# Side-chain changes in a nanobody against a Nitrospirales SET domain-containing protein

The site on this SET domain-containing protein from Nitrospirales poses a mixed chemical problem. Aromatic and aliphatic side chains, which favor burial, lie among arginines and aspartates, which need water or polar partners. A binder must cover the first group while accommodating the second. All structures here are modeled, and every effect on binding is a prediction rather than a measurement.

Target sequence: MEVKPSAIEGRGLFTKVTLRPRQKIGEYEGERITQREGRRRAKSQKWIAIVEVNNGKAIDGAEETTGFRFINHSCTPNTFMRIIGERAEFYALHPIKSGTELTLDYGDSHHNGELPCTCQTPNCRRFI

Starting nanobody: EVQLVESGGGLVQAGGSLRLSCVASGINLSKHYTAWYRQPPGNERDWVATIGTGGTVLADSVKGRFTVSRDNAKNTLYLQMNSLEPEDTATYYCWDVYHFIWGQGTLVTVSS

Folding the sequences together gives this model.
């Protein structure tokens, strides 16, 4: 995978290989913190790279190097995020050709909707 | 508990049409990404279509012949298949993205 300039917004994450439907692309990496601490950090930040997971935990990706914090939003995404225990995993929704920007629906979390995002900026990146 | 139940399969002549249904329980399809897959005899499951909140994406092999729709009041996903060809013969499955759950499938046989 590769981070480079995006036609959607700023930088984006691009696949260097063709991905098959349901193929695991990778995992969100970062500092393991509590959801309470994550929500506290989110209040003071313009750009939020925090993903809430199960068991009252969250992952702060502010310093991660895998590139998943750069996945841009799309209303017709080609990836989805799945929360499994204390891990956040990314998968292909359908076939994705090499060189394509990976996108995620920020507003349609696959956690069954019970994880709040408290960011109030107009450009909120909601990893719920 | 989450369940997906496909129906509407059967025997049809080439050039004909069928509409498949996938009734969901335990999840709300209007809030989920779901998909149709098909498994031809002796082959792997192939992706057919995905539907989410922002619209649908179809496999190139079925564009112009198949359409996907959803009835949120009935919590049911549909696959309308037109201009059927013998190579469309397969067991058709719906699949829930979040729970990684398959239905039991419905068999479509297209005769020449």
């Amino acid at each position: 995978m590769e981070v480079k300039p995006s036609a959607i917004e700023g930088r984006g994450l691009f696949t260097k290989v063709t991905l098959r439907p349901r193929q695991k692309i990778g995992e969100y990496e970062g500092e393991r913190i509590t959801q309470r601490e994550g929500r506290r950090r989110a209040k003071s930040q313009k750009w939020i790279a925090i993903v809430e997971v199960n068991n009252g935990k969250a992952i702060d990706g502010a310093e991660e190097t895998t590139g998943f914090r750069f996945i841009n939003h799309s209303c017709t995404p080609n990836t989805f995020m799945r929360i499994i225990g204390e891990r956040a995993e990314f998968y292909a929704l359908h076939p994705i050709k090499s060189g394509t920007e990976l996108t995620l629906d920020y507003g349609d979390s696959h956690h069954n909707g019970e994880l709040p995002c408290t960011c109030q900026t107009p450009n909120c990146r909601r990893f719920i | 508990e989450v369940q997906l139940v496909e129906s509407g399969g059967g025997l049809v002549q080439a050039g004909g049409s069928l509409r498949l249904s996938c009734v969901a329980s335990g999840i709300n399809l209007s809030k989920h990404y779901t998909a149709w897959y098909r498994q031809p005899p002796g082959n792997e499951r192939d992706w057919v279509a995905t539907i989410g909140t922002g619209g649908t994406v179809l496999a190139d092999s079925v564009k112009g012949r198949f359409t996907v729709s959803r009835d949120n009041a009935k919590n049911t996903l549909y696959l309308q298949m037109n201009s059927l060809e013998p190579e469309d013969t397969a067991t058709y499955y719906c699949w829930d993205v979040y729970h990684f759950i398959w239905g039991q499938g419905t068999l479509v046989t297209v005769s020449s």

Numbering is sequential along each chain and follows no antibody scheme. Initially, the binder's CDR3 residues Trp95, Val97 and Phe100 lie against a target surface formed by Arg22, Phe80, Arg82, Tyr91 and Leu93. Binder Tyr33 and Thr53 hydrogen-bond to target Asp105. Each variant alters the current lead, the best design so far, and is compared with it.

## 1. Position 57

With leucine in place of Val57, the nanobody looks like a step backward in predicted binding. Both side chains rest against target His94 from CDR2, so the extra carbon reaches no new partner. The compact valine may simply fit better, and it stays.

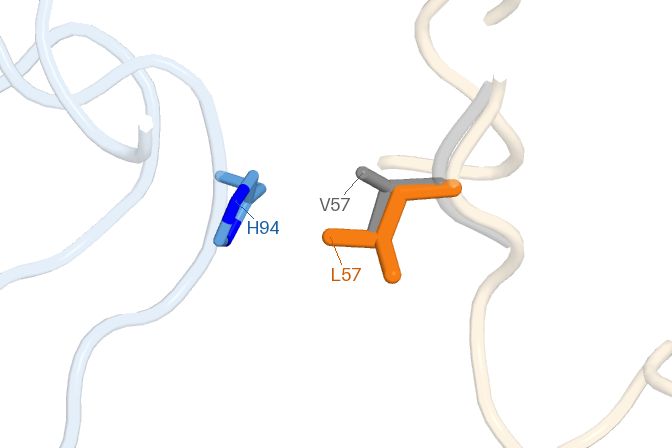
Leucine in place of Val57 beside target His94, with the old binder laid onto the new pose, the old side chain gray, the new one orange and target residues blue. Dashes in these pictures mark polar contacts in a single prediction; the discussion ignores those that don't recur across predictions.

## 2. Positions 31 and 98

For the binder carrying glycine in place of Lys31 and arginine in place of Tyr98, predicted association is disfavored relative to the current lead. Position 31, in CDR1, has no persistent partner either way. In CDR3, Tyr98 grazes target Arg82, whereas the arginine settles on nothing. A new backbone hydrogen bond from binder Gly54 to target Asn123 does not compensate, and both changes are dropped.

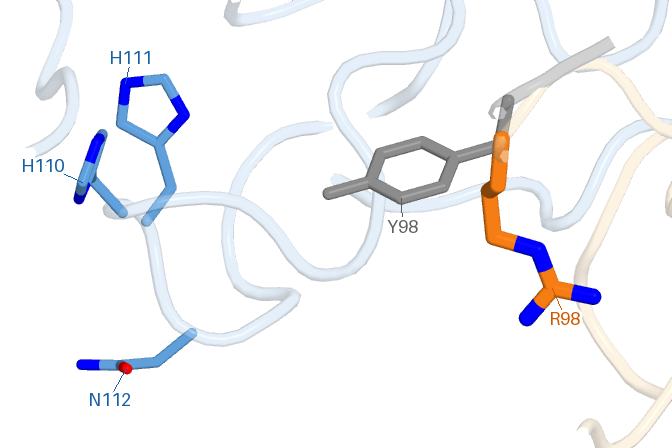
Arginine in place of Tyr98, shown with target His110, His111 and Asn112.

## 3. Positions 52 and 55

With leucine in place of Gly52 and serine in place of Gly55, predicted binding goes up. Neither CDR2 glycine has a lasting contact, but the leucine packs against target Thr76 and the serine brushes Cys75 and Thr76. Binder Thr50 gains a hydrogen bond to the target's Leu93 backbone, while Thr53 loses its bond to Asp105. The pair plausibly fills empty space, and both changes enter the lead.

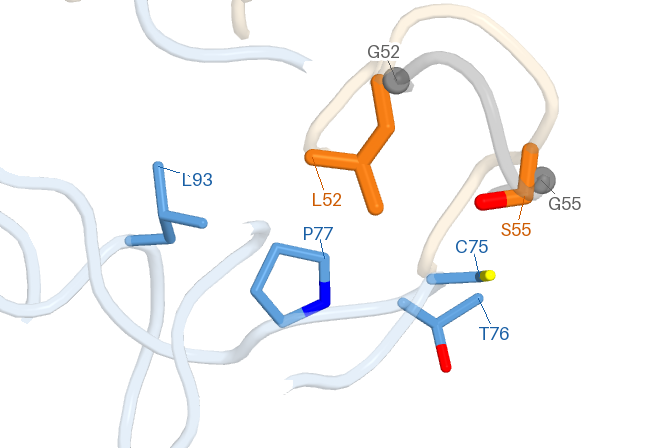
Leucine in place of Gly52 and serine in place of Gly55, with target Cys75, Thr76, Pro77 and Leu93.

## 4. Positions 50 and 57

Tyrosine in place of both Thr50 and Val57 gives a large predicted loss. No reliable pose emerges. In the current lead, these CDR2 residues sit against the backbone of target Leu93 and against His94, where two bulky rings may not fit. Neither is kept.

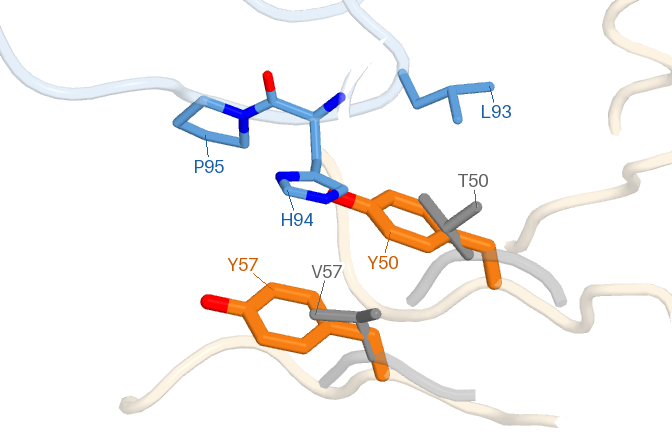
Tyrosines in place of Thr50 and Val57 near target Leu93, His94 and Pro95, with the variant laid onto the earlier pose.

## 5. Positions 50 and 100

The form with tyrosine in place of Thr50 and asparagine in place of Phe100 is predicted to perform far worse than the current lead. It cannot be placed confidently and is discarded. Tyrosine at 50 is common to this variant and the previous one, which casts suspicion on it. However, asparagine also removes a ring that covers target Phe80, Arg82 and Tyr91.

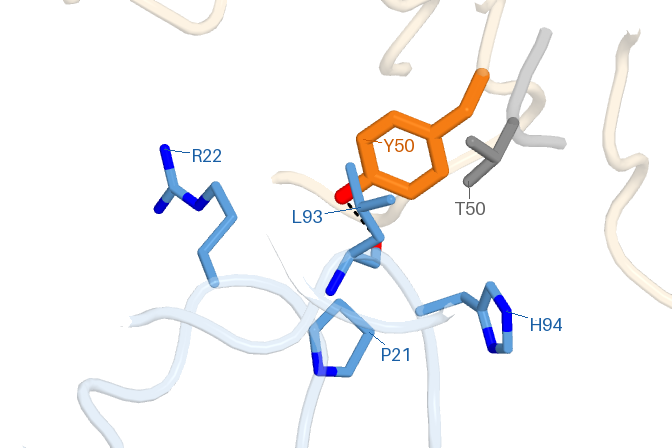
Tyrosine in place of Thr50, with target Pro21, Arg22, Leu93 and His94.

## 6. Position 54

Arginine in place of Gly54 reads as a gain for predicted binding. The glycine has no regular partner, whereas the arginine extends from CDR2 to lie against target Arg125. Both are positively charged, so any benefit presumably comes from stacking or contact along their long side chains. This single change joins the lead.

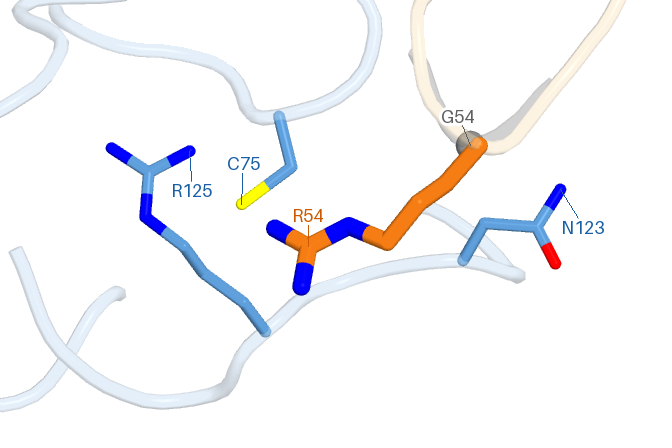
Arginine in place of Gly54 near target Cys75, Asn123 and Arg125, with the old binder laid onto the new pose.

## 7. Positions 33 and 100

With tryptophan in place of Tyr33 and leucine in place of Phe100, the design looks like a long step backward in the prediction. The CDR1 tryptophan keeps tyrosine's contacts with target Pro77, Phe80 and Leu93 and adds Asp105. The leucine retains target Arg82 but loses Tyr91, and binder Tyr98 leaves target Phe80. Poorer aromatic packing by CDR3 is one possible cause, and crowding at 33 is another. The lead is unchanged.

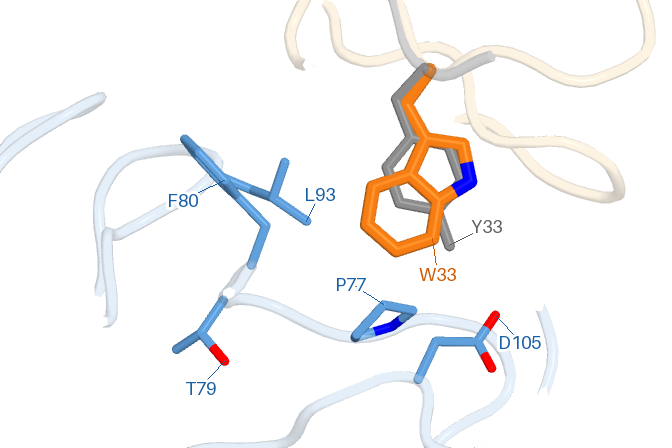
Tryptophan in place of Tyr33 among target Pro77, Thr79, Phe80, Leu93 and Asp105, with the old binder laid onto the new pose.

## 8. Positions 52, 54, 55 and 98

For the binder carrying asparagine in place of both Leu52 and Ser55, glutamate in place of Arg54 and isoleucine in place of Tyr98, predicted association is strongly disfavored. The changes replace side chains that meet target Thr76, Asn123, Arg125 and Phe80, and no dependable pose remains. Glutamate might seem a natural partner for Arg125, but its own effect cannot be separated here. None is retained.

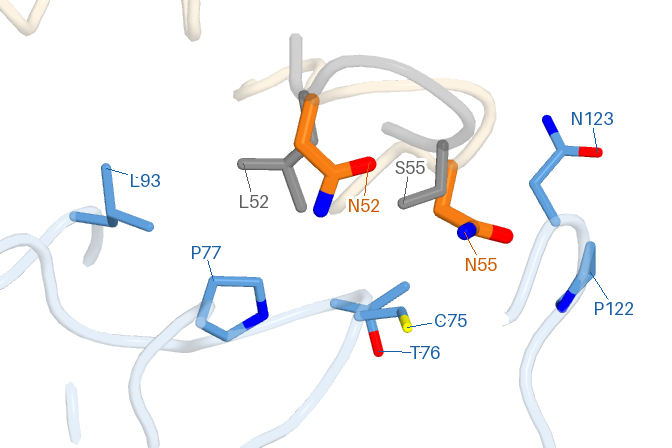
Asparagines in place of Leu52 and Ser55, with target Cys75, Thr76, Pro77, Leu93, Pro122 and Asn123.

## 9. Positions 32, 97, 98 and 99

With asparagine in place of both His32 and His99, tryptophan in place of Val97 and alanine in place of Tyr98, predicted binding rises. Valine reaches only target Phe80 and Leu93, while the broad indole also covers Arg22, Tyr91 and Ala92. Alanine keeps only a glancing contact with Phe80, and positions 32 and 99 remain without steady partners. Binder Tyr37 loses its hydrogen bond to target Arg22. Tryptophan is the likeliest contributor, though this variant does not isolate it. All four changes carry forward.

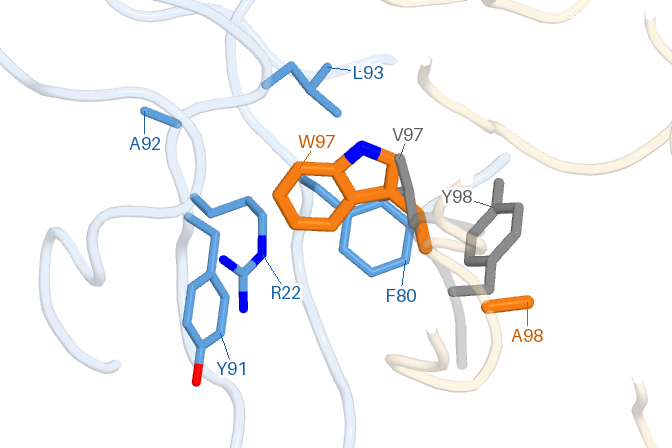
Tryptophan in place of Val97 and alanine in place of Tyr98, with target Arg22, Phe80, Tyr91, Ala92 and Leu93.

## 10. Positions 28 and 55

Threonine in place of Asn28, together with glycine in place of Ser55, is neutral in the prediction. Position 28 in CDR1 engages nothing consistently, and position 55 trades a faint contact with target Thr76 for one with Asn123. Binder Tyr33 gains a hydrogen bond to target Asp105 without evident benefit. Both changed positions appear peripheral, and the lead stands.

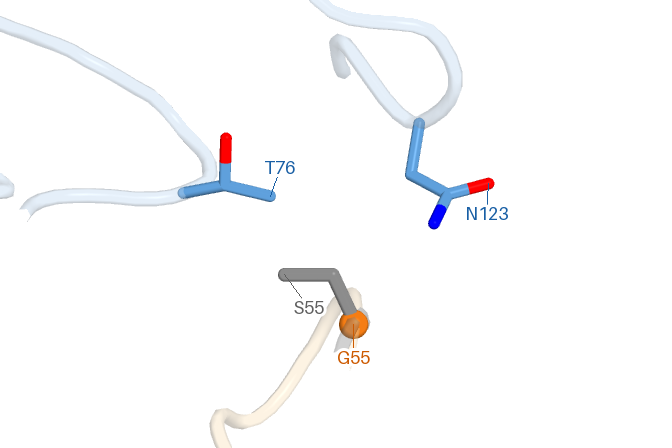
Glycine in place of Ser55 near target Thr76 and Asn123, with the old binder laid onto the new pose.

## 11. Position 52

The form with arginine in place of Leu52 is predicted to perform on a par with the current lead. Arginine preserves the contact with target Thr76, packs against Pro77 and hydrogen-bonds to its backbone. Binder Thr50 also gains packing on target Leu93. The cost of stripping water from a charged group may offset these additions. Leucine stays.

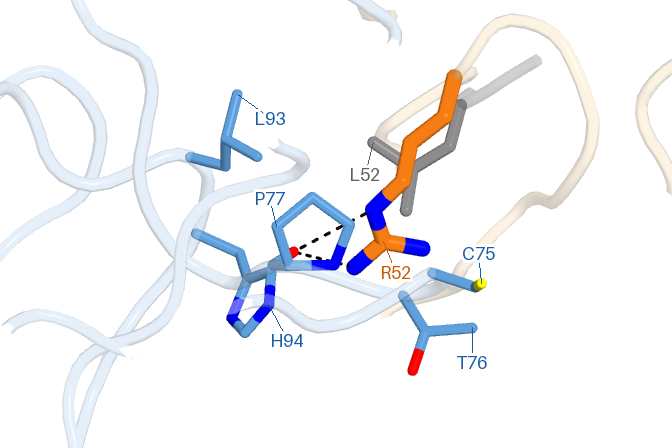
Arginine in place of Leu52, with target Cys75, Thr76, Pro77, Leu93 and His94.

## 12. Positions 33, 52, 97 and 100

Combining lysine in place of Tyr33, aspartate in place of Leu52, glycine in place of Trp97 and tyrosine in place of Phe100 amounts to a heavy loss for predicted binding. The model finds no convincing pose. Two rings that cover target Phe80 and Leu93 disappear, along with Tyr33's hydrogen bond to target Asp108, and charges replace packing groups. Any of these could contribute, and the set is rejected.

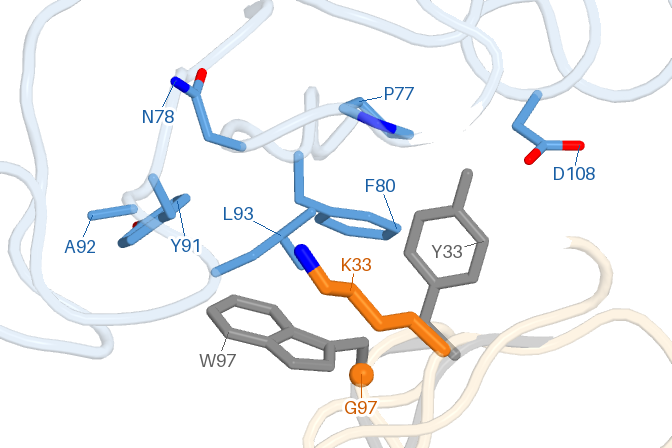
Lysine in place of Tyr33 and glycine in place of Trp97, laid onto the earlier pose near target Pro77, Phe80, Tyr91, Leu93 and Asp108.

## 13. Positions 97 and 100

With alanine in place of Trp97 and leucine in place of Phe100, the nanobody looks like a setback in predicted binding. Alanine retains only target Phe80, and leucine holds Phe80 and Arg82, so neither reaches Tyr91. Binder Tyr37 regains its bond to target Arg22 and Trp95 meets Phe80, but these apparently cannot replace the lost coverage. Both rings stay.

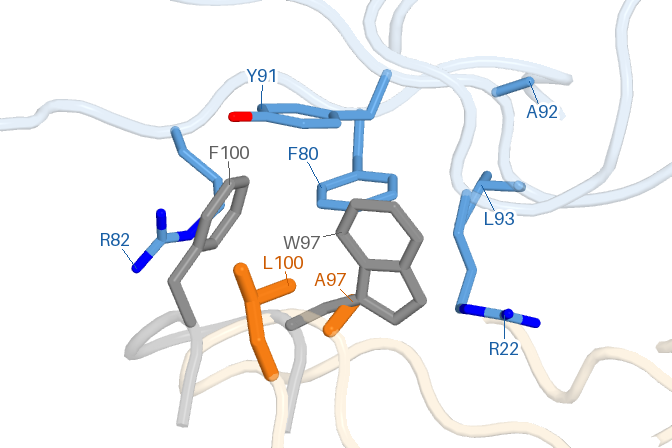
Alanine in place of Trp97 and leucine in place of Phe100, with target Arg22, Phe80, Arg82, Tyr91, Ala92 and Leu93.

## 14. Positions 52 and 100

For the binder carrying isoleucine in place of Leu52 and serine in place of Phe100, predicted association is weaker than for the current lead. Isoleucine keeps target Thr76 and adds Pro77. Serine hydrogen-bonds to target Arg82 but gives up the ring's packing on Phe80, Arg82 and Tyr91, probably the costlier change. New contacts from binder Tyr33 to target Asp105 and from Thr50 to Leu93 do not rescue the variant, which is set aside.

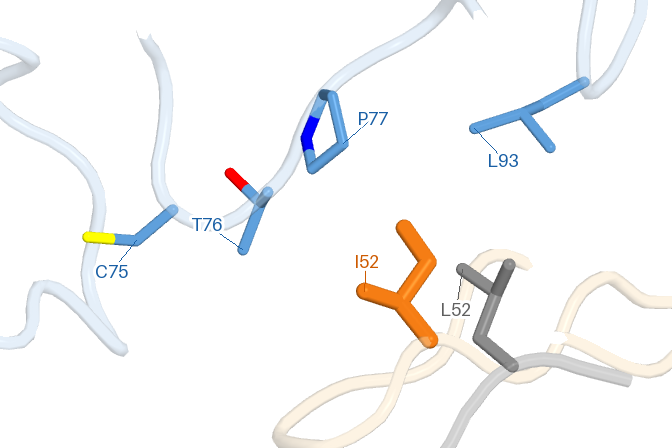
Isoleucine in place of Leu52, with target Cys75, Thr76, Pro77 and Leu93.

## 15. Position 97

With leucine in place of Trp97, predicted binding falls sharply. Leucine touches only target Leu93, abandoning Arg22, Phe80, Tyr91 and Ala92. Binder Tyr33 also loses target Pro77, and Phe100 loses Phe80, while Thr50 and Leu52 pack on target Leu93 and Tyr37 bonds to Arg22. This single change shows the value of tryptophan, which may also position its neighbors, and it is retained. The contacts do not clearly explain why leucine fares worse than the alanine-containing variant 13.

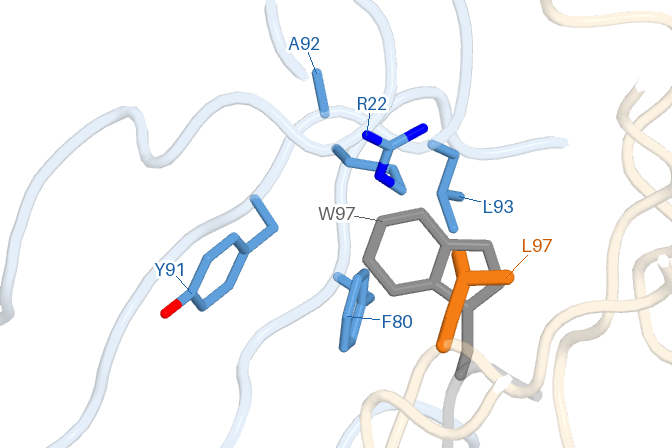
Leucine in place of Trp97, with target Arg22, Phe80, Tyr91, Ala92 and Leu93.

## 16. Positions 33, 50, 55 and 100

Aspartate in place of Tyr33, arginine in place of Thr50, glutamine in place of Ser55 and valine in place of Phe100 together give a large predicted loss. No trustworthy pose results. Aspartate could repel target Asp108, arginine could crowd the Leu93 backbone, and valine offers less surface than a ring. These effects cannot be separated, and no change is adopted.

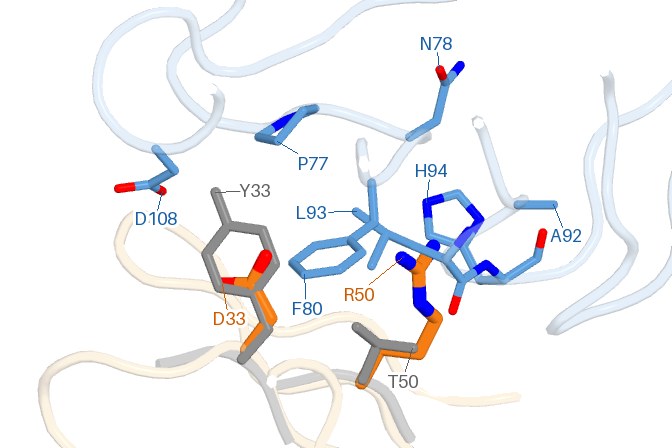
Arginine in place of Thr50 and aspartate in place of Tyr33, laid onto the earlier pose near target Pro77, Phe80, Leu93, His94 and Asp108.

## The resulting design

The best design is variant 9, which also carries the changes from variants 3 and 6. It has Asn32, Leu52, Arg54, Ser55, Trp97, Ala98 and Asn99. Its predicted binding is far better than that of the starting nanobody, and its interface is modeled with confidence.

Final sequence: EVQLVESGGGLVQAGGSLRLSCVASGINLSKNYTAWYRQPPGNERDWVATILTRSTVLADSVKGRFTVSRDNAKNTLYLQMNSLEPEDTATYYCWDWANFIWGQGTLVTVSS

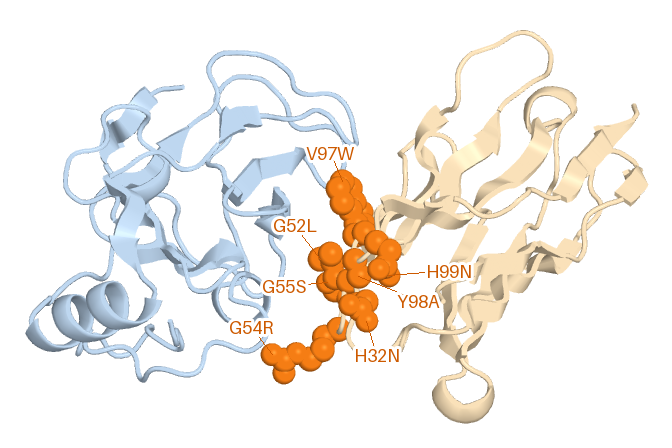
The final complex, with the target pale blue, the binder pale orange and side chains that differ from the start as orange spheres.

## What the target wants from a binder

The predictions favor aromatic coverage of the target surface around Phe80, Tyr91 and Leu93. Binder Trp97 has the most direct support, flanked by Phe100 against target Arg82 and Tyr33, which hydrogen-bonds to target Asp108. Every variant replacing either flanking ring is predicted to bind worse, although always alongside other changes. Binder Tyr37, Trp47, Trp95 and Trp102, never varied, cover target Pro21, Arg22, His94 and Pro95.

In CDR2, the models favor compact threonine at 50, valine at 57, and leucine or arginine at 52 against target Thr76. Arginine improves on glycine at 54, although its contact with target Arg125 is not a steady feature of the final model. The predictions argue against shrinking the central rings, adding bulk at 50 or 57, and trading broad packing for an isolated hydrogen bond.